# Ranking variants of a minibinder against signal peptidase I

The starting design was an 82-residue helical minibinder, and its target was an actinomycete signal peptidase I, possibly a single domain of it. All structures and outcomes here were computed, and none was measured in a laboratory.

Target sequence: MKRRVWLVPAGGVLAAALSLWWVRRSYLVATVDGPSMQPALRPGDRLLVRRTGRVRAGQIVVVKITDPPAQDGLPPEVEPGREGEVPEKPDHPGWRLLVKRAVAVPGDPVPRQDFPALRDVPDRVVPRGALVVRGDNSASSWDSRDFGFVRGDELVGVMVRRMPAR

Starting binder: SDYSIEELIELIVKYANNEKYRKLAGEYLKELFEKMKEKFKDNKDIQERVERFEKIFKESGSEDYFFLLRMSKFALKIVKSN

Folding the sequences together gives this model.
């Protein structure tokens, strides 16, 4: 008896492969990188995130924010800094993941009082495909108070499980 | 320092994109915050926002390129609006 033979039905192999593919497409792991969600989340916590466009108020979300466009103004040309020549190419991907709490979702009233970036938007309610987010640690969070609505293409997903660093 | 707000914005943007120079960009951001607080000392909203951003900067460190670039955009928008 020297041969091990594992009989897996062809339909079982295909179902396992499709299930693995679906899981890998539906979820990601994000690492918390700052104090903005304290005390609920701490730096170093890992989050299991479900890729979804459906968000309820109160859920923790991951959003992808790109760098701002080139400056709109024409600041004066300045001498190179004391450290010498500045490289021409960025060494970063041009985007960042942020972890925040959904405060308002489509159909909710736009929260204007505490959200300066939303004070003058024409919308009475949060529009379809938009979201308002805030860090739980409000004194240490950069969020929709500063950048307004999160749009649907900026939403990565919702946290479904927290995995504490300690 | 002798740099204006607009010059500090350009220096931060110039140096933020490479990790070798991000500490230098961070020092310029500290100066930018001080100059903005002085220029807008009678504007409570700007004061409160800059103080919150200083706290975030102190907590995240000077080497966060995303924060450096976003603070430059914030400062430029405020200056152009006033």
């Amino acid at each position: 008896m020297k041969r091990r033979v594992w009989l897996v039905p062809a339909g079982g192999v295909l179902a396992a492969a499709l299930s693995l593919w679906w899981v890998r497409r539906s979820y990601l792991v994000a690492t918390v990188d700052g104090p903005s969600m304290q005390p609920a989340l701490r730096p170093g916590d890992r989050l299991l995130v479900r890729r979804t466009g459906r968000v309820r108020a109160g859920q923790i979300v991951v959003v992808k924010i790109t760098d701002p466009p080139a400056q709109d103004g024409l600041p004066p040309e300045v001498e190179p800094g004391r450290e010498g020549e500045v490289p021409e190419k960025p060494d970063h991907p041009g985007w960042r993941l942020l972890v925040k709490r959904a405060v308002a979702v489509p159909g909710d009233p736009v929260p204007r009082q505490d959200f300066p970036a939303l004070r003058d938007v024409p919308d009475r309610v949060v529009p379809r495909g938009a979201l308002v987010v805030r860090g739980d640690n409000s004194a240490s969070s950069w969020d929709s108070r500063d950048f307004g609505f999160v749009r649907g293409d900026e939403l990565v997903g919702v946290m479904v499980r927290r995995m504490p660093a300690r | 320092s002798d740099y204006s707000i607009e010059e500090l914005i350009e220096l931060i943007v110039k140096y933020a994109n490479n990790e070798k120079y991000r500490k230098l960009a961070g020092e310029y951001l500290k100066e930018l915050f001080e100059k903005m607080k002085e220029k807008f000392k009678d504007n409570k909203d700007i004061q409160e926002r800059v103080e919150r951003f200083e706290k975030i900067f102190k907590e995240s460190g000077s080497e966060d390129y995303f924060f450096l670039l976003r603070m430059s955009k914030f400062a430029l928008k405020i200056v152009k609006s006033n």

Binder helix 1 lay along a long target loop that includes Val78 and Asp91. Helix 3 faced the target segment from Ala139 to Asp146, while helix 4 met target Pro68, Arg96 and Trp142. Each trial mutated the best design so far, called the template, and was compared with it.

## Trial 1: Arg70Gln

Binder Arg70, in helix 4, hydrogen-bonded to the backbone of target Thr66 and rested against target Pro68 and Trp142. Introduced into the template, Arg70Gln produced a gain in predicted binding and was carried forward. Glutamine retained only the Trp142 contact in this model, so the contacts alone did not explain the gain.

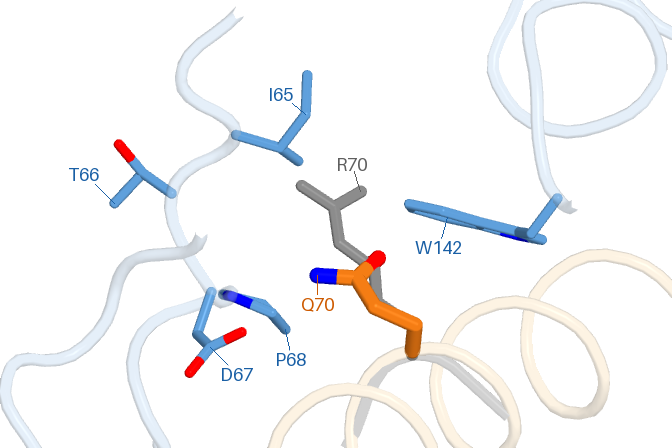
Arg70Gln, with the old side chain gray, the new one orange, and target residues including Thr66, Pro68 and Trp142 blue. Here and below, any dashes link polar atoms that lie close in one sampled model; the text follows the consensus of the predictions, so the two can differ.

## Trial 2: Lys55Ala

In binder helix 3, Lys55 touched target Ala139 and hydrogen-bonded to target Ser140. The Lys55Ala variant lost predicted affinity and was set aside. Alanine hardly reached either residue, suggesting that lysine's length and polar tip were useful here.

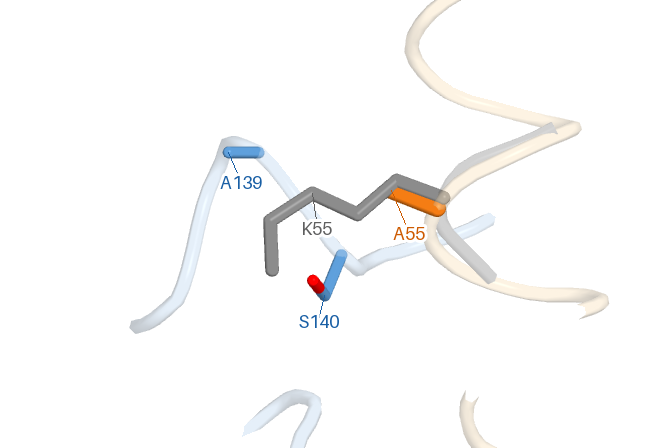
Lys55Ala beside target Ala139 and Ser140.

## Trial 3: Phe67Leu

Binder Phe67, in helix 4, had no lasting contact with the target. With Phe67Leu, modelled binding went up, and this variant became the template. Leucine made no consistent contact either, but binder Gln70 now reached target Pro68. The smaller side chain may have helped indirectly, by letting the helix settle differently.

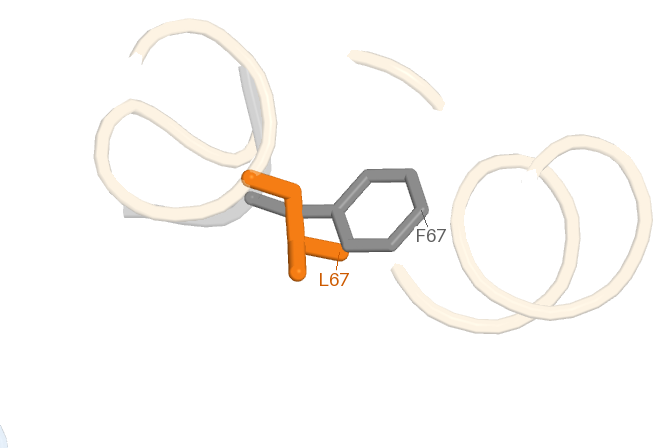
Phe67Leu, with no target residue near enough to draw.

## Trial 4: Arg22Tyr and Arg52Phe

Binder Arg22, in helix 2, formed a salt bridge with target Asp91. Binder Arg52, in helix 3, formed another with target Asp146, hydrogen-bonded to the target's Ser141 backbone, and lay against its Ala139 and like-charged Arg145. With the template as the baseline, the pair sharply lowered predicted affinity and was dropped.

Tyr22 touched target Pro90, Phe52 met target Ser140, Ser141 and Trp142, and the binder shifted its position. The new packing probably could not replace the salt bridges, though each mutation's share was unresolved.

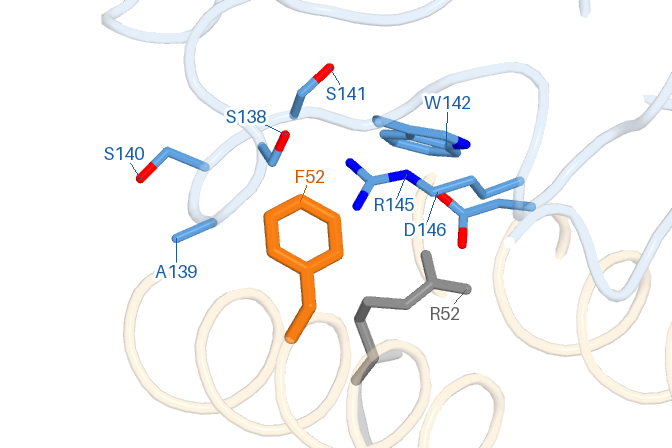
Arg52Phe among target Ser141, Trp142, Arg145 and Asp146.

## Trial 5: Glu19Lys

Glu19, in a binder loop, hydrogen-bonded through its backbone to target Asp91, bringing like charges close. Against the target, Glu19Lys was predicted to perform on par with the template and was not adopted. Lysine only grazed Asp91, while binder Tyr65 gained a hydrogen bond to target His92. Relief of repulsion may have been offset by the lost backbone bond.

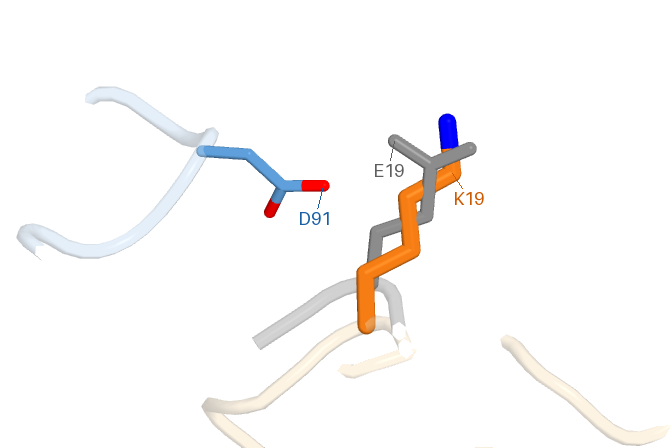
Glu19Lys near target Asp91.

## Trial 6: Arg52Lys and Gln70Asn

These conservative mutations shortened binder Arg52, the partner of target Asp146, and binder Gln70, which touched target Pro68 and Trp142. Together they produced a large loss in computed binding, and the template stayed unchanged.

Both new residues kept most of the old contacts. However, binder Arg49 lost its salt bridge to Asp146, and binder Ile56 and Phe66 came away from Trp142. Either mutation could have loosened the surrounding interface.

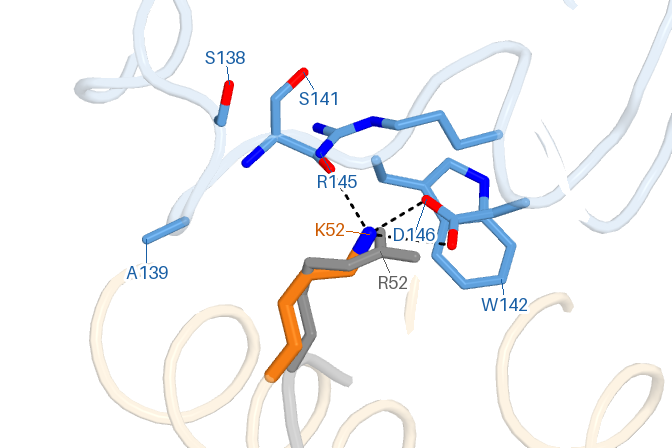
Arg52Lys with target Ala139, Ser141, Arg145 and Asp146.

## Trial 7: Arg52Leu

Arg52Leu alone replaced the binder's link to target Ser141 and Asp146 with a hydrophobic side chain. The variant lost much of its predicted affinity and was discarded. It could not be placed reliably on the target, plausibly because leucine's side chain offers neither charge nor hydrogen bonds to this polar patch.

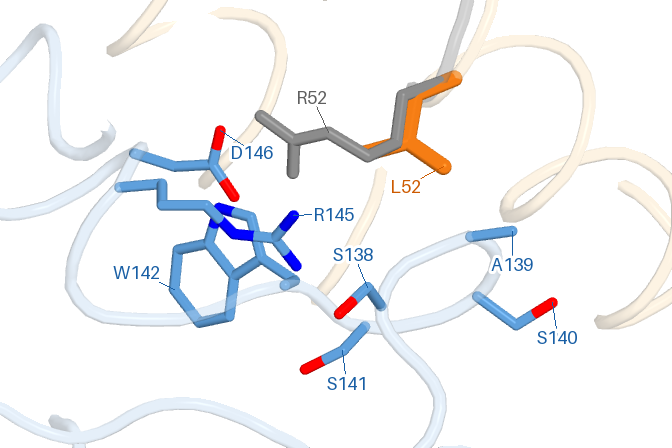
Arg52Leu and the target segment around Ser141 and Asp146.

## Trial 8: Phe66Trp

From binder helix 4, Phe66 nestled among target Ile65, Arg96 and Trp142. Predicted binding went down with Phe66Trp, so phenylalanine stayed. Tryptophan kept those neighbours and added target Leu98. The contacts gave no clear reason for the loss, although the larger ring may have fitted less comfortably.

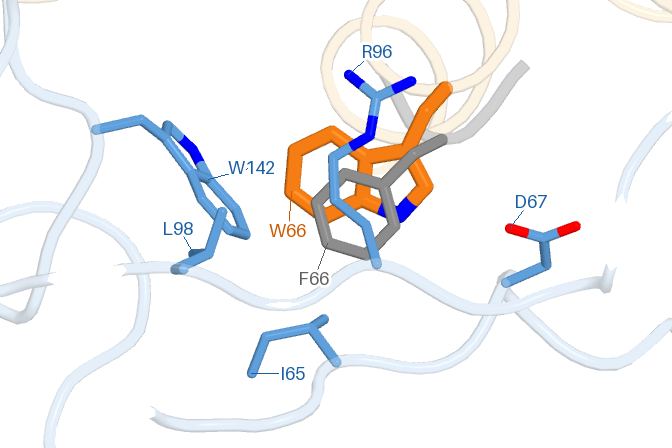
Phe66Trp among target Ile65, Arg96, Leu98 and Trp142.

## Trial 9: Tyr21Ala and Glu59Val

Binder loop residue Tyr21 leaned on and hydrogen-bonded to target Glu85, while Glu59 in binder helix 3 hydrogen-bonded to target Ser140. Relative to the template, the pair greatly lowered modelled affinity and was not kept.

Ala21 just brushed target Pro87, and Val59 touched target Pro35. Binder Lys55 also lost its bond to Ser140. The missing hydrogen bonds were a likely cause, but neither mutation was tested alone.

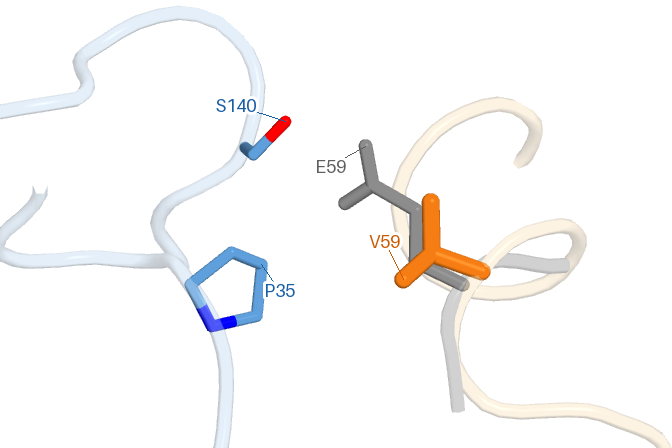
Glu59Val beside target Pro35 and Ser140.

## Trial 10: Phe66Val

Phe66Val removed the binder ring that sat among target Ile65, Arg96 and Trp142. The variant was predicted to perform far worse than the template and was rejected. Valine touched target Trp95, Arg96 and Trp142 but missed Ile65, and binder Arg49 lost its salt bridge to target Asp146. Taken with Phe66Trp, this suggested a site sized for phenylalanine.

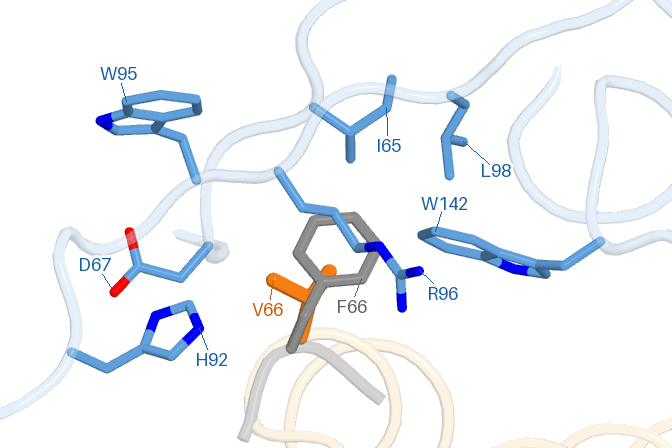
Phe66Val with target Ile65, Trp95, Arg96 and Trp142.

## Trial 11: Arg52Trp

Arg52Trp put a bulky ring where the binder's arginine had bonded to target Ser141 and Asp146. Introduced into the template, it produced a large predicted loss in binding and was left behind. No dependable bound arrangement emerged. Size apparently could not substitute for arginine's charged, hydrogen-bonding tip.

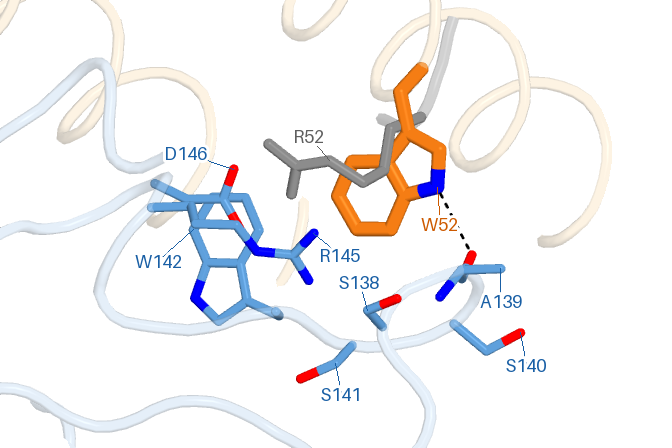
Arg52Trp with target Ser141, Trp142, Arg145 and Asp146.

## Trial 12: Glu10Ser and Lys73Ala

Binder Glu10, in helix 1, touched target Pro76, and binder Lys73, in helix 4, touched target Pro68. The double variant gained predicted affinity and became the template.

Ser10 hydrogen-bonded to the backbone of target Pro75, and Ala73 still met Pro68. Binder Tyr3 and Glu7 gained contact with target Val78, as did binder Glu6 with Pro75. Smaller side chains may have allowed a closer fit to the loop, but the credit belonged to the pair.

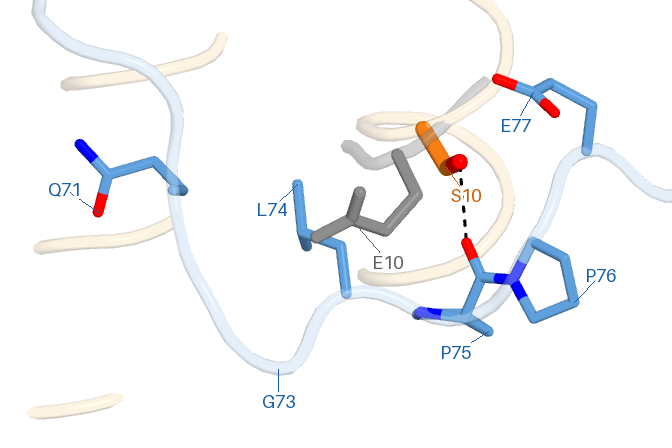
Glu10Ser beside target Leu74, Pro75, Pro76 and Glu77.

## Trial 13: Glu7Asp and Arg22Glu

Binder Glu7, in helix 1, lay against target Pro75 and Val78, while binder Arg22 paired with target Asp91. With both mutated, computed binding fell steeply, and the template was retained. Asp7 kept only Val78, and Glu22 made no stable contact. Placing an acid near Asp91 probably hurt, though reduced packing by helix 1 could also have contributed.

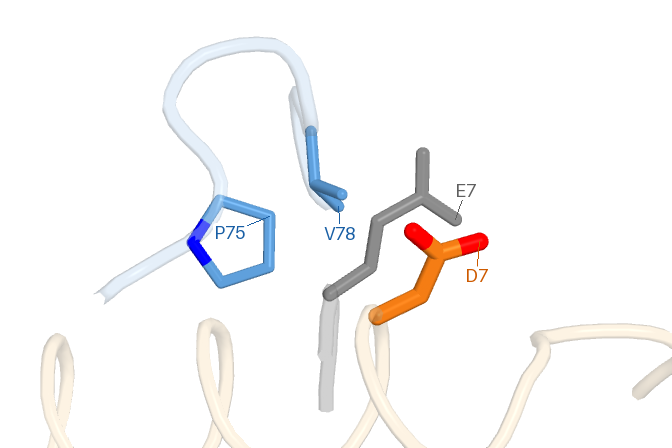
Glu7Asp near target Pro75 and Val78.

## Trial 14: Phe74Val

Binder Phe74, in helix 4, had no persistent contact with the target. Compared with the template, Phe74Val lowered predicted affinity drastically and was dropped. The variant's placement on the target was uncertain. Direct contacts could not explain this, but the ring may have supported the binder's own fold.

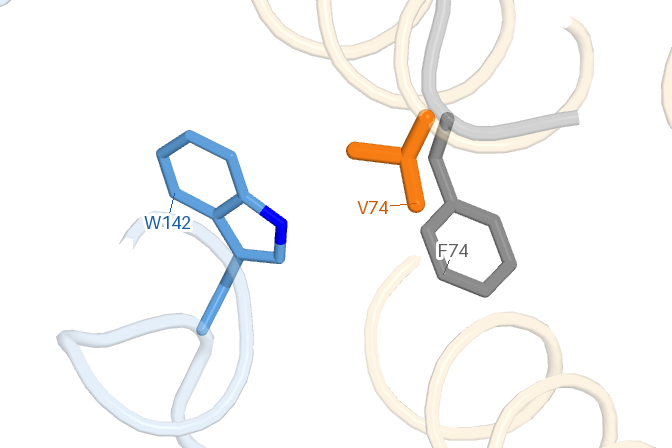
Phe74Val overlaid on the template's pose, with target Trp142.

## Trial 15: Asp45Ser and Arg52Tyr

In binder helix 3, Asp45 only skimmed target Arg119, whereas Arg52 bonded to target Ser141 and Asp146. The double variant performed far worse than the template in the prediction and was set aside.

Ser45 had no regular partner. Tyr52 kept the bond to the Ser141 backbone but lacked the salt bridge, and binder Phe53, Lys55 and Ile56 each lost an interaction. The earlier single mutations made position 52 the likelier cause.

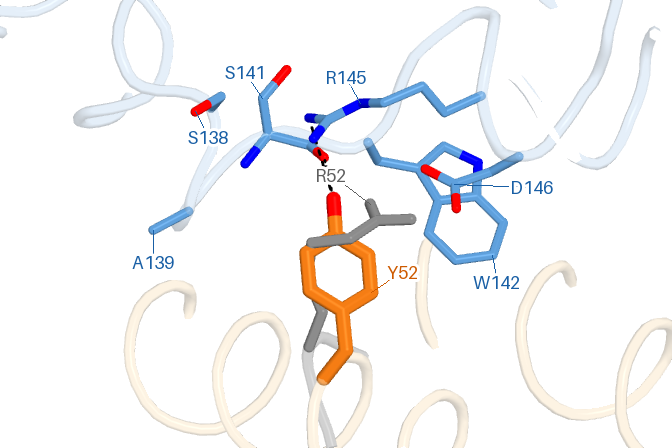
Arg52Tyr with target Ser141, Arg145 and Asp146.

## Trial 16: Ile56His

Binder Ile56, in helix 3, covered target Ser140, Ser141 and Trp142. Ile56His produced a large loss in modelled binding and was not adopted. Histidine kept the serines but exchanged Trp142 for target Pro35, and binder Lys55 lost its bond to Ser140. A polar ring seemed to fit less well than a branched hydrophobic side chain.

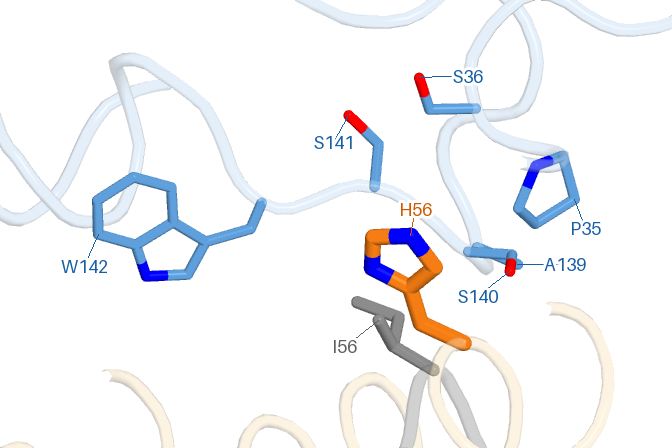
Ile56His among target Pro35, Ser140, Ser141 and Trp142.

## Trial 17: Asn17Val and Ile56Tyr

Binder Asn17, in helix 1, touched target Pro90, hydrogen-bonded to target His92 and shared a backbone hydrogen bond with target Asp91. Binder Ile56 lay over target Ser140 through Trp142. The double variant lost a great deal of predicted affinity and was discarded.

Val17 kept all but the His92 bond. Tyr56 kept isoleucine's neighbours and added target Pro35, while binder Lys55 again lost its Ser140 bond. A ring at position 56 may have crowded this patch, although Asn17Val could have shared the blame.

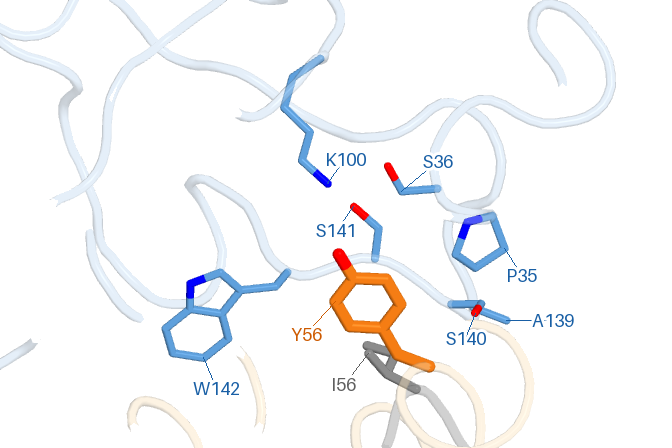
Ile56Tyr with target Pro35, Ser140, Ser141 and Trp142.

## The final design and what the target wants

The best design carried Glu10Ser, Phe67Leu, Arg70Gln and Lys73Ala. It ranked far above the start in predicted binding, and its interface was modelled with confidence.

Final binder: SDYSIEELISLIVKYANNEKYRKLAGEYLKELFEKMKEKFKDNKDIQERVERFEKIFKESGSEDYFLLLQMSAFALKIVKSN

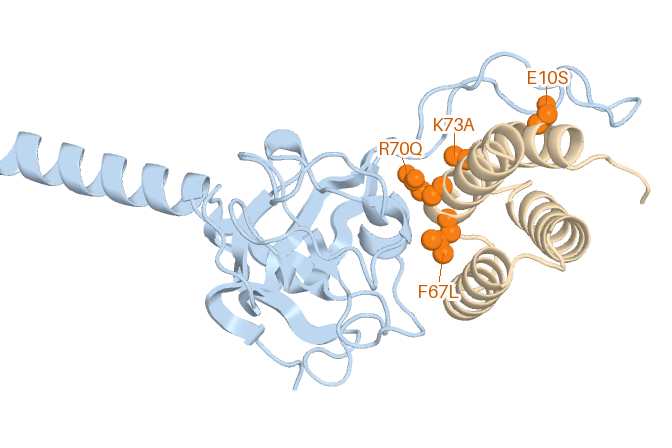
The final complex, with the target pale blue, the binder pale orange and side chains that differ from the start as orange spheres.

The predictions favor a binder that fits closely around target Ser140 through Asp146. That means arginine at binder position 52 for target Asp146 and the Ser141 backbone, lysine at 55 for Ser140, and isoleucine at 56 and phenylalanine at 66 against target Trp142. They also favor glutamine at 70, which hydrogen-bonded to the target's Thr66 backbone in the final model, and small residues at 10 and 73, tested only together. Support for keeping binder Asn17, Arg22 and Glu59 likewise came only from paired mutations.

The predictions disfavor hydrophobic replacements at binder position 52, rings at 56, and a larger or much smaller side chain at 66. Positions without direct contacts need care too, with leucine favored over phenylalanine at 67, but phenylalanine strongly favored over valine at 74.